The target is a DUF2917 domain-containing protein from Burkholderiales, possibly a single domain of the full protein.

Target sequence: MNSTHTLPIFQRLQGRASAGVKHQTKAMKKNELLSIARPLGYRIDCLQGGLWITQDGDSRDTLLSAGEHHIADGRTRLIVQALEAGVVRIAARAT

The binder is a 125-residue nanobody, numbered sequentially along its chain rather than by an antibody scheme.

Starting sequence: QVQLVESGGGSVQAGGSLRLSCVASGDISRIRNMGWFRQAPGKEREGVAALTWSSGDTYYADSVKGRFTVSLDNAKNTVYLQMNSLKPEDTALYYCAALLARALPLLNPELYSYWGQGTQVTVSA

Modelled complex:
């Protein structure tokens, strides 16, 4: 995305307790971002569209198509970017 | 951990020039991008310029294209912002920041994990 007047929407998954909630499902617009500050052990499912997942200090890219998932194995900040309009499901612990 | 220290801020008259420096230290092998950001009083922090560490590719906000140049000295782990033809609207606190993940767009401050404390640039009419 070259010089545009609109930056992609950036969301942080809140760090407050998700007690009683085992997962969150979120619709994401193309180029929307979501971050997880302490992602270790999180499961991220691409329910629709495509996701690009990276972590600070980690050279690996994870690209998810619909029906695929990623289990975060690192402690550093994790970023999810929607490559197209879609739906992500995020669970703090693999279920 | 990455530490970033900016310098080179100051006061200049419109049309003048300044050169900002940002020295990176610590675990700098993980840096993918460096960015310059600015925040004027009462405004949100905005992207000014960014550089990809490995390739030297540069990116600029439309408001500074042709006037500002970002560059990297690999030997000194220092990123520079050369600011020419300064205008009063360039007055702000300028920060350098480091991005350790691949992400876009590079001028989005929310992507950057490590920040300097900032250096003030004041441009008088």
């Amino acid at each position: 995305m070259n010089s545009t007047h609109t930056l992609p929407i950036f969301q942080r998954l809140q760090g407050r307790a998700s007690a009683g909630v085992k997962h969150q499902t979120k619709a994401m617009k193309k180029n929307e971002l979501l971050s997880i500050a302490r992602p270790l052990g999180y499961r991220i499912d691409c329910l629709q569209g495509g996701l690009w997942i990276t972590q600070d200090g980690d050279s690996r890219d994870t690209l998810l198509s619909a029906g695929e998932h990623h289990i975060a194995d690192g402690r550093t900040r994790l970023i999810v970017q929607a490559l197209e309009a879609g739906v992500v499901r995020i669970a703090a612990r693999a279920t | 951990q990455v530490q970033l220290v900016e310098s080179g801020g100051g006061s200049v008259q419109a049309g003048g020039s300044l050169r900002l420096s940002c020295v990176a230290s610590g675990d700098i092998s993980r840096i993918r991008n460096m960015g310059w950001f600015r925040q004027a009083p009462g405004k949100e922090r905005e992207g000014v310029a960014a550089l990809t560490w490995s390739s030297g590719d540069t990116y600029y906000a439309d408001s500074v294209k042709g006037r500002f140049t970002v560059s990297l000295d690999n030997a000194k782990n220092t990123v520079y912002l050369q600011m020419n033809s300064l205008k009063p609207e360039d007055t702000a606190l300028y920060y350098c920041a480091a991005l350790l993940a691949r992400a876009l767009p590079l001028l989005n401050p929310e992507l950057y994990s490590y920040w300097g404390q900032g250096t003030q640039v004041t441009v008088s009419a």

The site comprises target strand residues F10, L33, W52, T54, Q55, I79 and Q81 and loop residues L7, P8, D56, G57, D58, D61 and R77. The starting nanobody engages it mainly through CDR3, with R30 contributing from CDR1. All structures, and all gains, losses and neutral effects, are computed rather than measured. Each variant is compared with the parent sequence, the best design up to that point.

For the binder's CDR3 mutations R102→H and L111→T, the prediction is that binding deteriorates. In the parent sequence, R102 lies against target W52 and S59, hydrogen-bonds to T54 and S59, and forms a salt bridge with D61. L111 rests on target F10 and L33, with a backbone hydrogen bond to R77. The variant has no reliable pose, and the two effects cannot be separated.

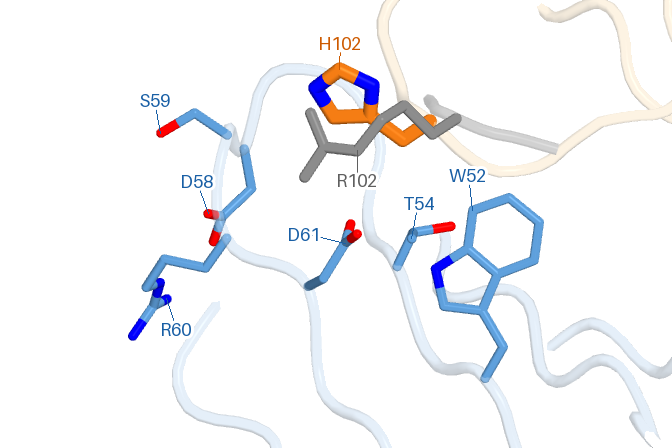
R102→H overlaid on the parent pose near target W52, T54, S59 and D61, with the old side chain gray, the new one orange and target residues blue. Throughout, dashed lines are the polar contacts of just the one model drawn; the description keeps to bonds found in a majority of the models.

E110→Q in CDR3 is predicted to impair binding. The glutamate contacts target F10, pairs with R12 and makes a backbone hydrogen bond to R77. Glutamine keeps the size but removes the charge, so loss of the salt bridge may explain why the complex is no longer confidently placed.

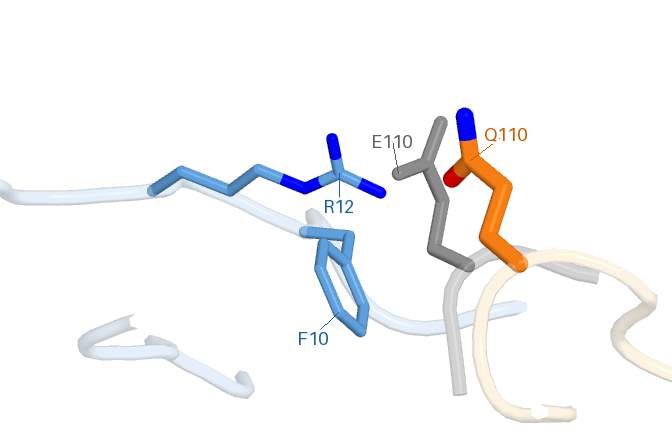
E110→Q beside target F10 and R12.

Under R30→K and L111→S, predicted affinity moves downward. Binder R30 originally lies against target G57, and the variant yields no dependable pose. Serine offers little nonpolar surface to target F10 and L33, although the lysine may also contribute.

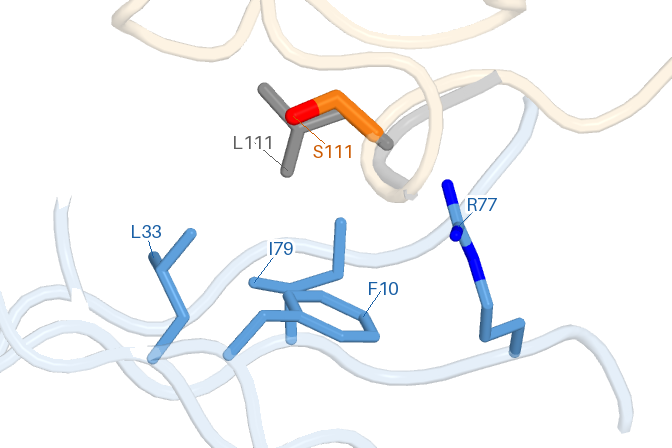
L111→S overlaid on the parent pose near target F10, L33, R77 and I79.

S113→N in CDR3 is expected to make the nanobody bind better. Serine hydrogen-bonds to target D56 and R77, whereas asparagine keeps only the bond to D56, so the contacts do not explain the gain. This variant becomes the parent sequence.

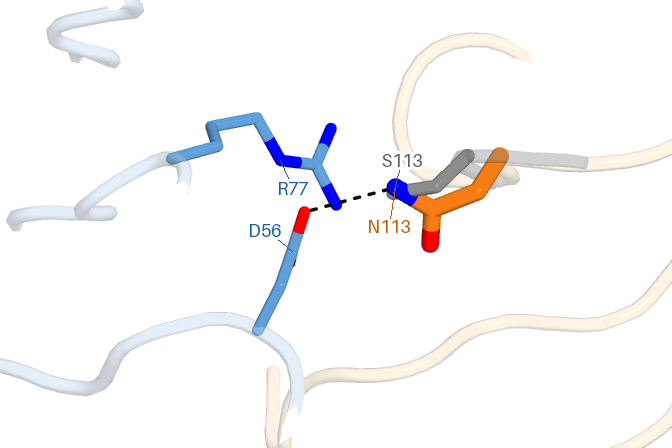
S113→N beside target D56 and R77.

With R102→D and E110→S, modelled binding deteriorates sharply, and no reliable pose remains. Aspartate would put a negative charge near target D61, while serine gives up the salt bridge to target R12. Either change could be responsible.

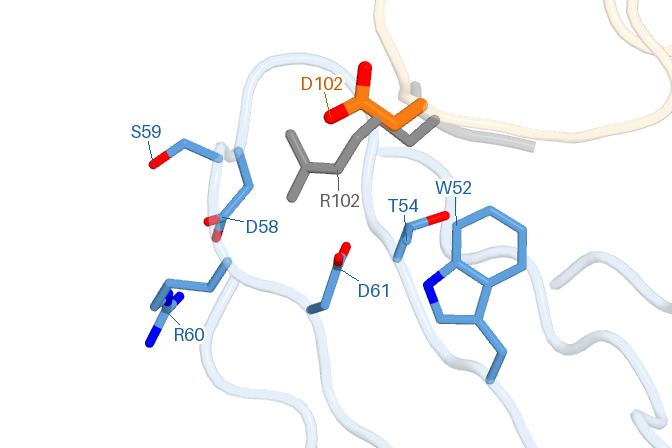
R102→D overlaid on the parent pose near target W52, T54, S59 and D61.

R102→G is predicted to improve binding by a large margin. Glycine retains the backbone hydrogen bond to target T54 but surrenders the arginine's contacts with W52, S59 and D61. Binder R32, in CDR1, now forms the salt bridge with D61. Removing the side chain may relieve crowding and admit R32, or may permit a more favorable loop conformation. The mutation is carried forward.

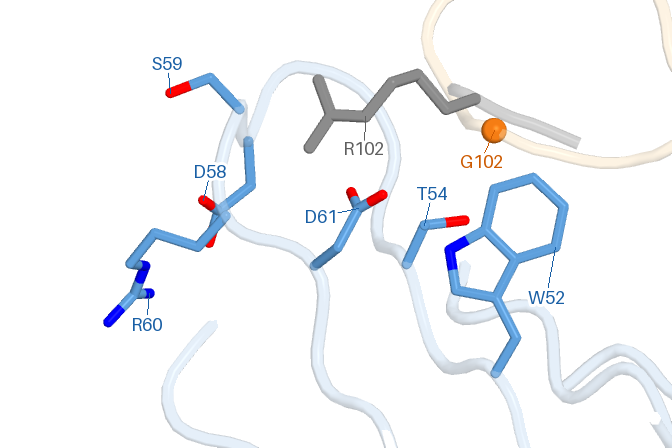
R102→G near target W52, T54, S59 and D61.

Under R30→S and L104→F, computed affinity moves upward. Binder R30 had been contacting target G57 and hydrogen-bonding to its backbone, whereas serine only grazes it. At CDR3 position 104, phenylalanine, like leucine, lies against target W52 and keeps a backbone hydrogen bond to Q81. Elsewhere, binder L111 regains contact with target L33, and N113 adds a hydrogen bond to target R77. Neither mutation can be credited alone, and both enter the parent sequence.

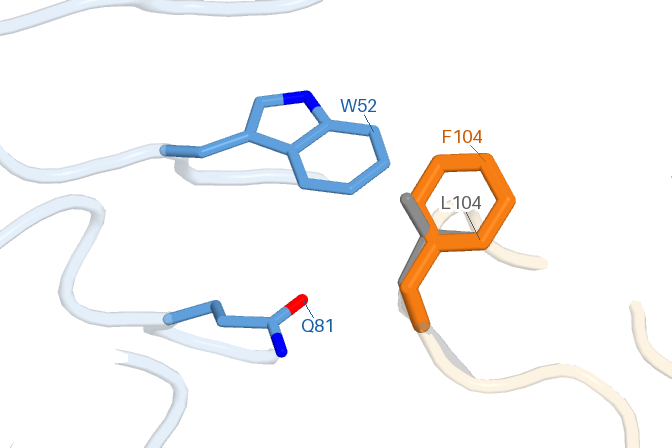
L104→F beside target W52 and Q81.

G102→N is predicted to make the nanobody bind much worse. The glycine's backbone bonds to target T54, but with asparagine the complex cannot be placed with confidence. Even a modest side chain appears to fit poorly here.

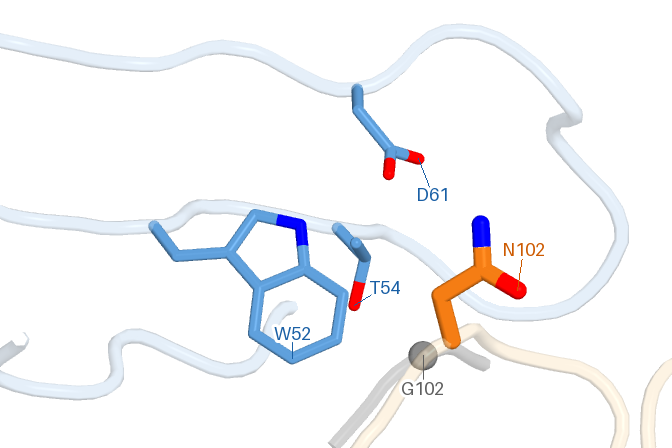
G102→N overlaid on the parent pose near target W52, T54 and D61.

For L111→R, the computed result is a steep loss of binding. A long, charged side chain replaces the leucine on target F10 and L33, close to the positively charged R77. That mismatch plausibly accounts for the lack of a reliable pose.

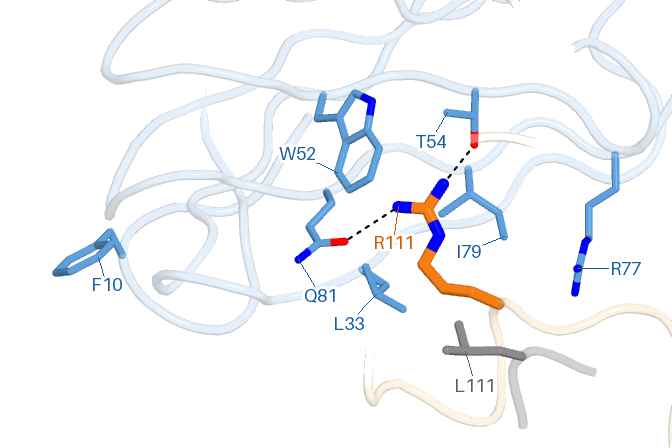
L111→R near target F10, L33, R77 and I79.

N108→W in CDR3 is expected to impair binding severely. Asparagine rests on target L7, whereas tryptophan, in a shifted pose, contacts H23, Y42, I90, A91 and A92. Binder A103, F104 and P105 lose their respective contacts with target I79, W52 and P8. The new surface apparently does not compensate for the disrupted site.

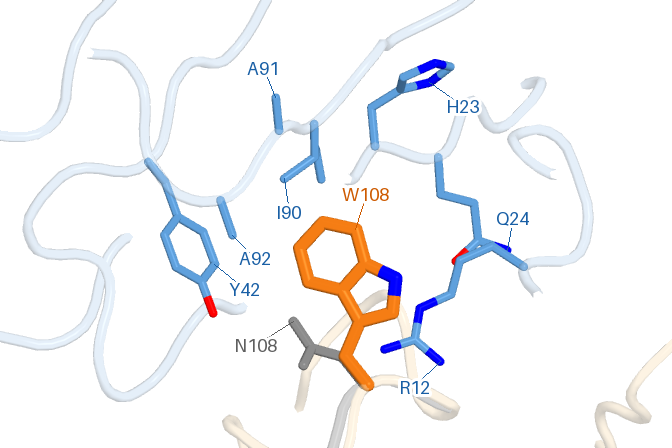
N108→W near target H23, Y42, I90, A91 and A92, with the parent binder overlaid on the new pose.

Under the reversion G102→R, predicted affinity falls steeply. Arginine keeps the backbone bond to target T54 and recovers contacts with W52 and D61. However, binder R32 trades its D61 salt bridge for a hydrogen bond to the target G57 backbone, and binder A103 leaves target I79. The arginine's own contacts seem to come at the expense of other binder residues.

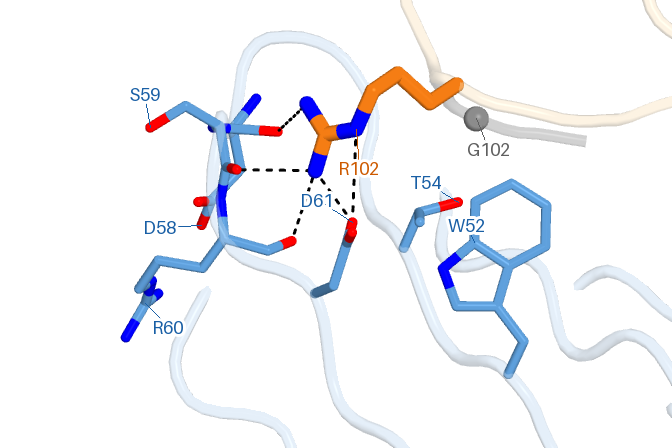
G102→R near target W52, T54, S59 and D61.

L111→I is expected to make the nanobody bind far worse, and it leaves no dependable pose. Isoleucine is as hydrophobic as leucine but branches closer to the backbone, which suggests that the fit against target F10 and L33 depends on shape as well.

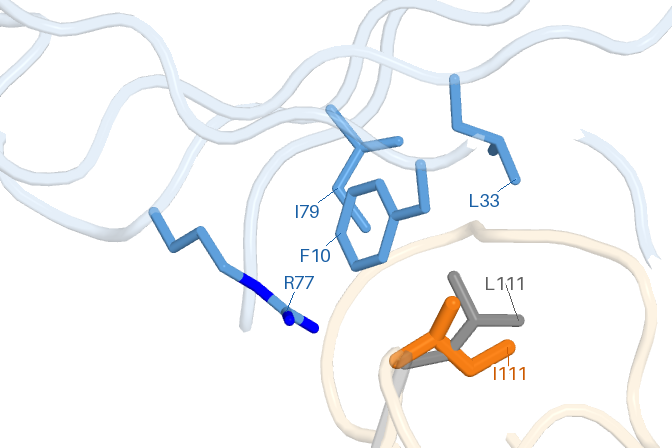
L111→I overlaid on the parent pose near target F10, L33, R77 and I79.

With P109→L and L111→M in CDR3, modelled binding deteriorates markedly, again without a reliable pose. Binder P109 only brushes target L7, but its ring may hold the loop in shape. Methionine may also fit target F10 and L33 less well than leucine. The two effects are not resolved.

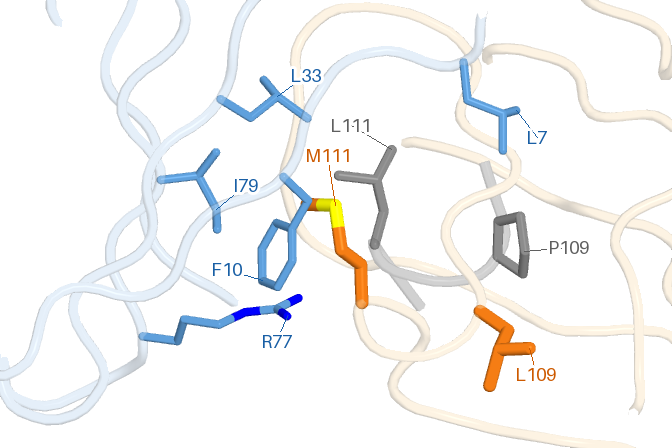
P109→L and L111→M near target L7, F10, L33, R77 and I79.

F104→V is predicted to weaken binding greatly. The backbone hydrogen bond to target Q81 survives, but contact with W52 is lost, as is the contact of binder A103 with target I79. Valine appears too short to reach the tryptophan.

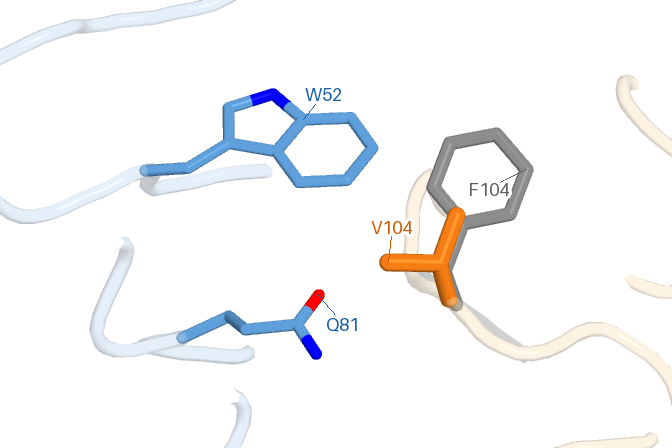
F104→V beside target W52 and Q81.

Under F104→N, computed affinity drops substantially. Asparagine hydrogen-bonds to target Q81 but does not contact W52, and the pose shifts. Binder R32 gains contact with target T54 and hydrogen bonds to the D58 and S59 backbones, while binder A103 and P105 leave target I79 and P8. These polar gains seem a poor substitute for nonpolar packing.

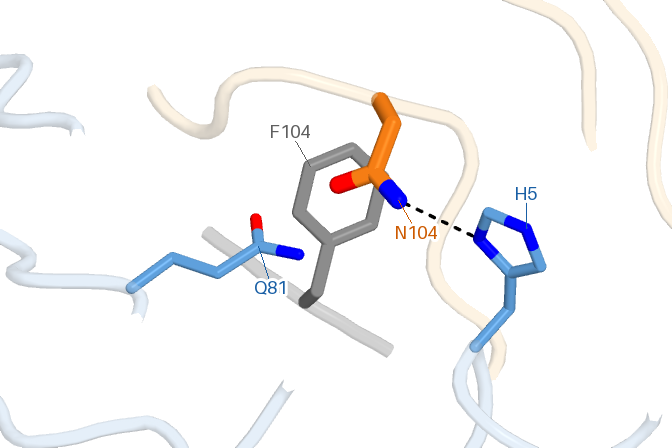
F104→N near target H5 and Q81, with the parent binder overlaid on the new pose.

Together, A103→V and F104→L are predicted to make the nanobody bind much worse. Binder residue 103 moves from target I79 to L33, and binder A101 takes up contact with I79. Leucine at 104 keeps the backbone bond to target Q81 but misses W52. Because leucine reached W52 in earlier designs, the bulkier valine may be displacing the loop.

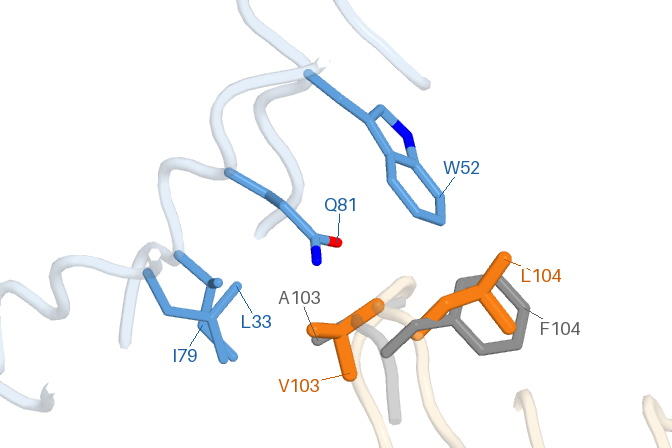
A103→V and F104→L near target L33, W52, I79 and Q81.

For L100→N in CDR3, the prediction is a large deterioration in binding. Leucine lies against target D56 and forms a backbone-to-backbone hydrogen bond with G57, whereas the variant has no trustworthy pose. The leucine side chain may help seat that backbone pairing.

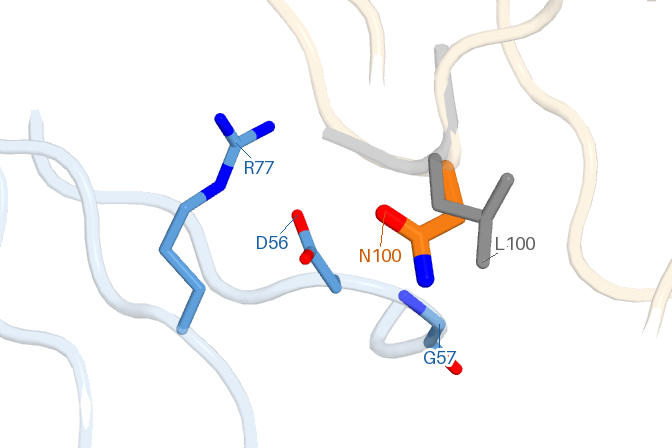
L100→N overlaid on the parent pose near target D56, G57 and R77.

S30→M in CDR1 is expected to make no appreciable difference to binding. Methionine makes fuller contact with target G57 than serine does, but this appears to add little, and serine is retained.

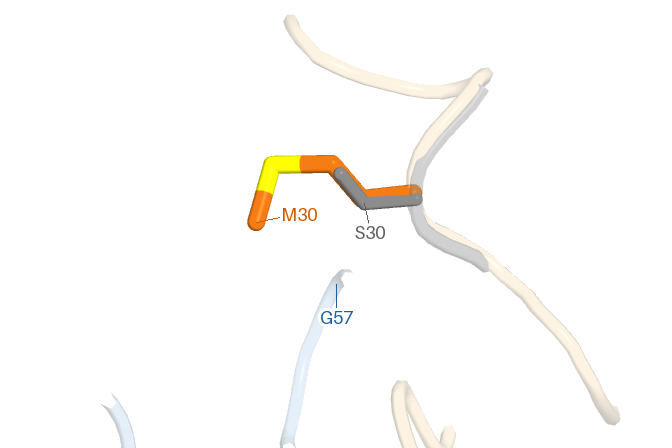
S30→M beside target G57.

Under F104→L alone, predicted affinity is essentially unchanged. Leucine preserves both the contact with target W52 and the backbone bond to Q81, so an aromatic ring seems unnecessary. This result also implicates A103→V in the loss seen when the two were combined. The parent sequence keeps phenylalanine.

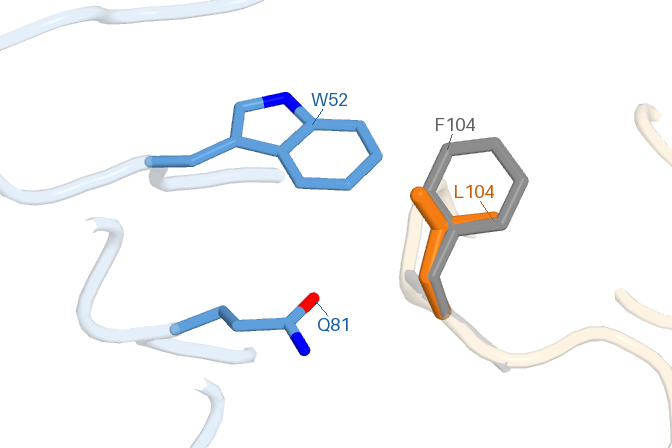
F104→L beside target W52 and Q81.

The best design overall carries R30→S, R102→G, L104→F and S113→N. It is predicted to bind far better than the starting nanobody, and its interface is modelled with confidence.

Final sequence: QVQLVESGGGSVQAGGSLRLSCVASGDISSIRNMGWFRQAPGKEREGVAALTWSSGDTYYADSVKGRFTVSLDNAKNTVYLQMNSLKPEDTALYYCAALLAGAFPLLNPELYNYWGQGTQVTVSA

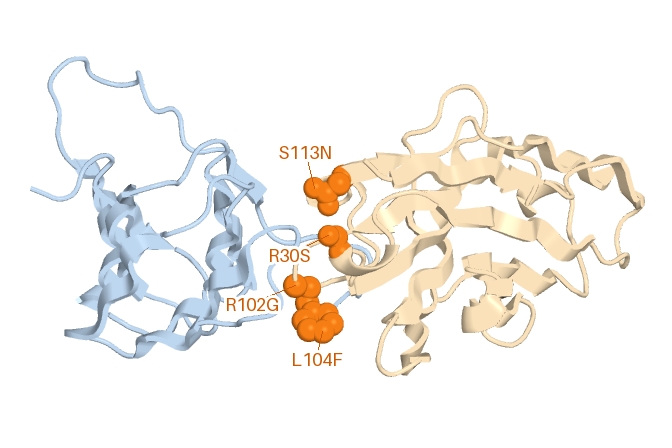
The final complex, with the target pale blue, the binder pale orange and side chains that differ from the start shown as orange spheres.

The predictions favor a binder whose CDR3 combines closely fitted side chains with backbone hydrogen bonds to target T54, G57, R77 and Q81. At binder position 102 they favor glycine, with binder R32 supplying the salt bridge to target D61. Nonpolar packing is best provided by leucine at 100 against target D56, alanine at 103 against I79, phenylalanine or leucine at 104 against W52, and leucine at 111 against F10 and L33. Asparagine is preferred to serine at 113, beside target D56 and R77, and glutamate to glutamine at 110, beside F10, while position 30 accepts serine or methionine.

The predictions disfavor adding a side chain at binder position 102, extra bulk at 103 or 108, and short or polar residues at 104. They also weigh against asparagine at 100 and against replacing L111, even with isoleucine.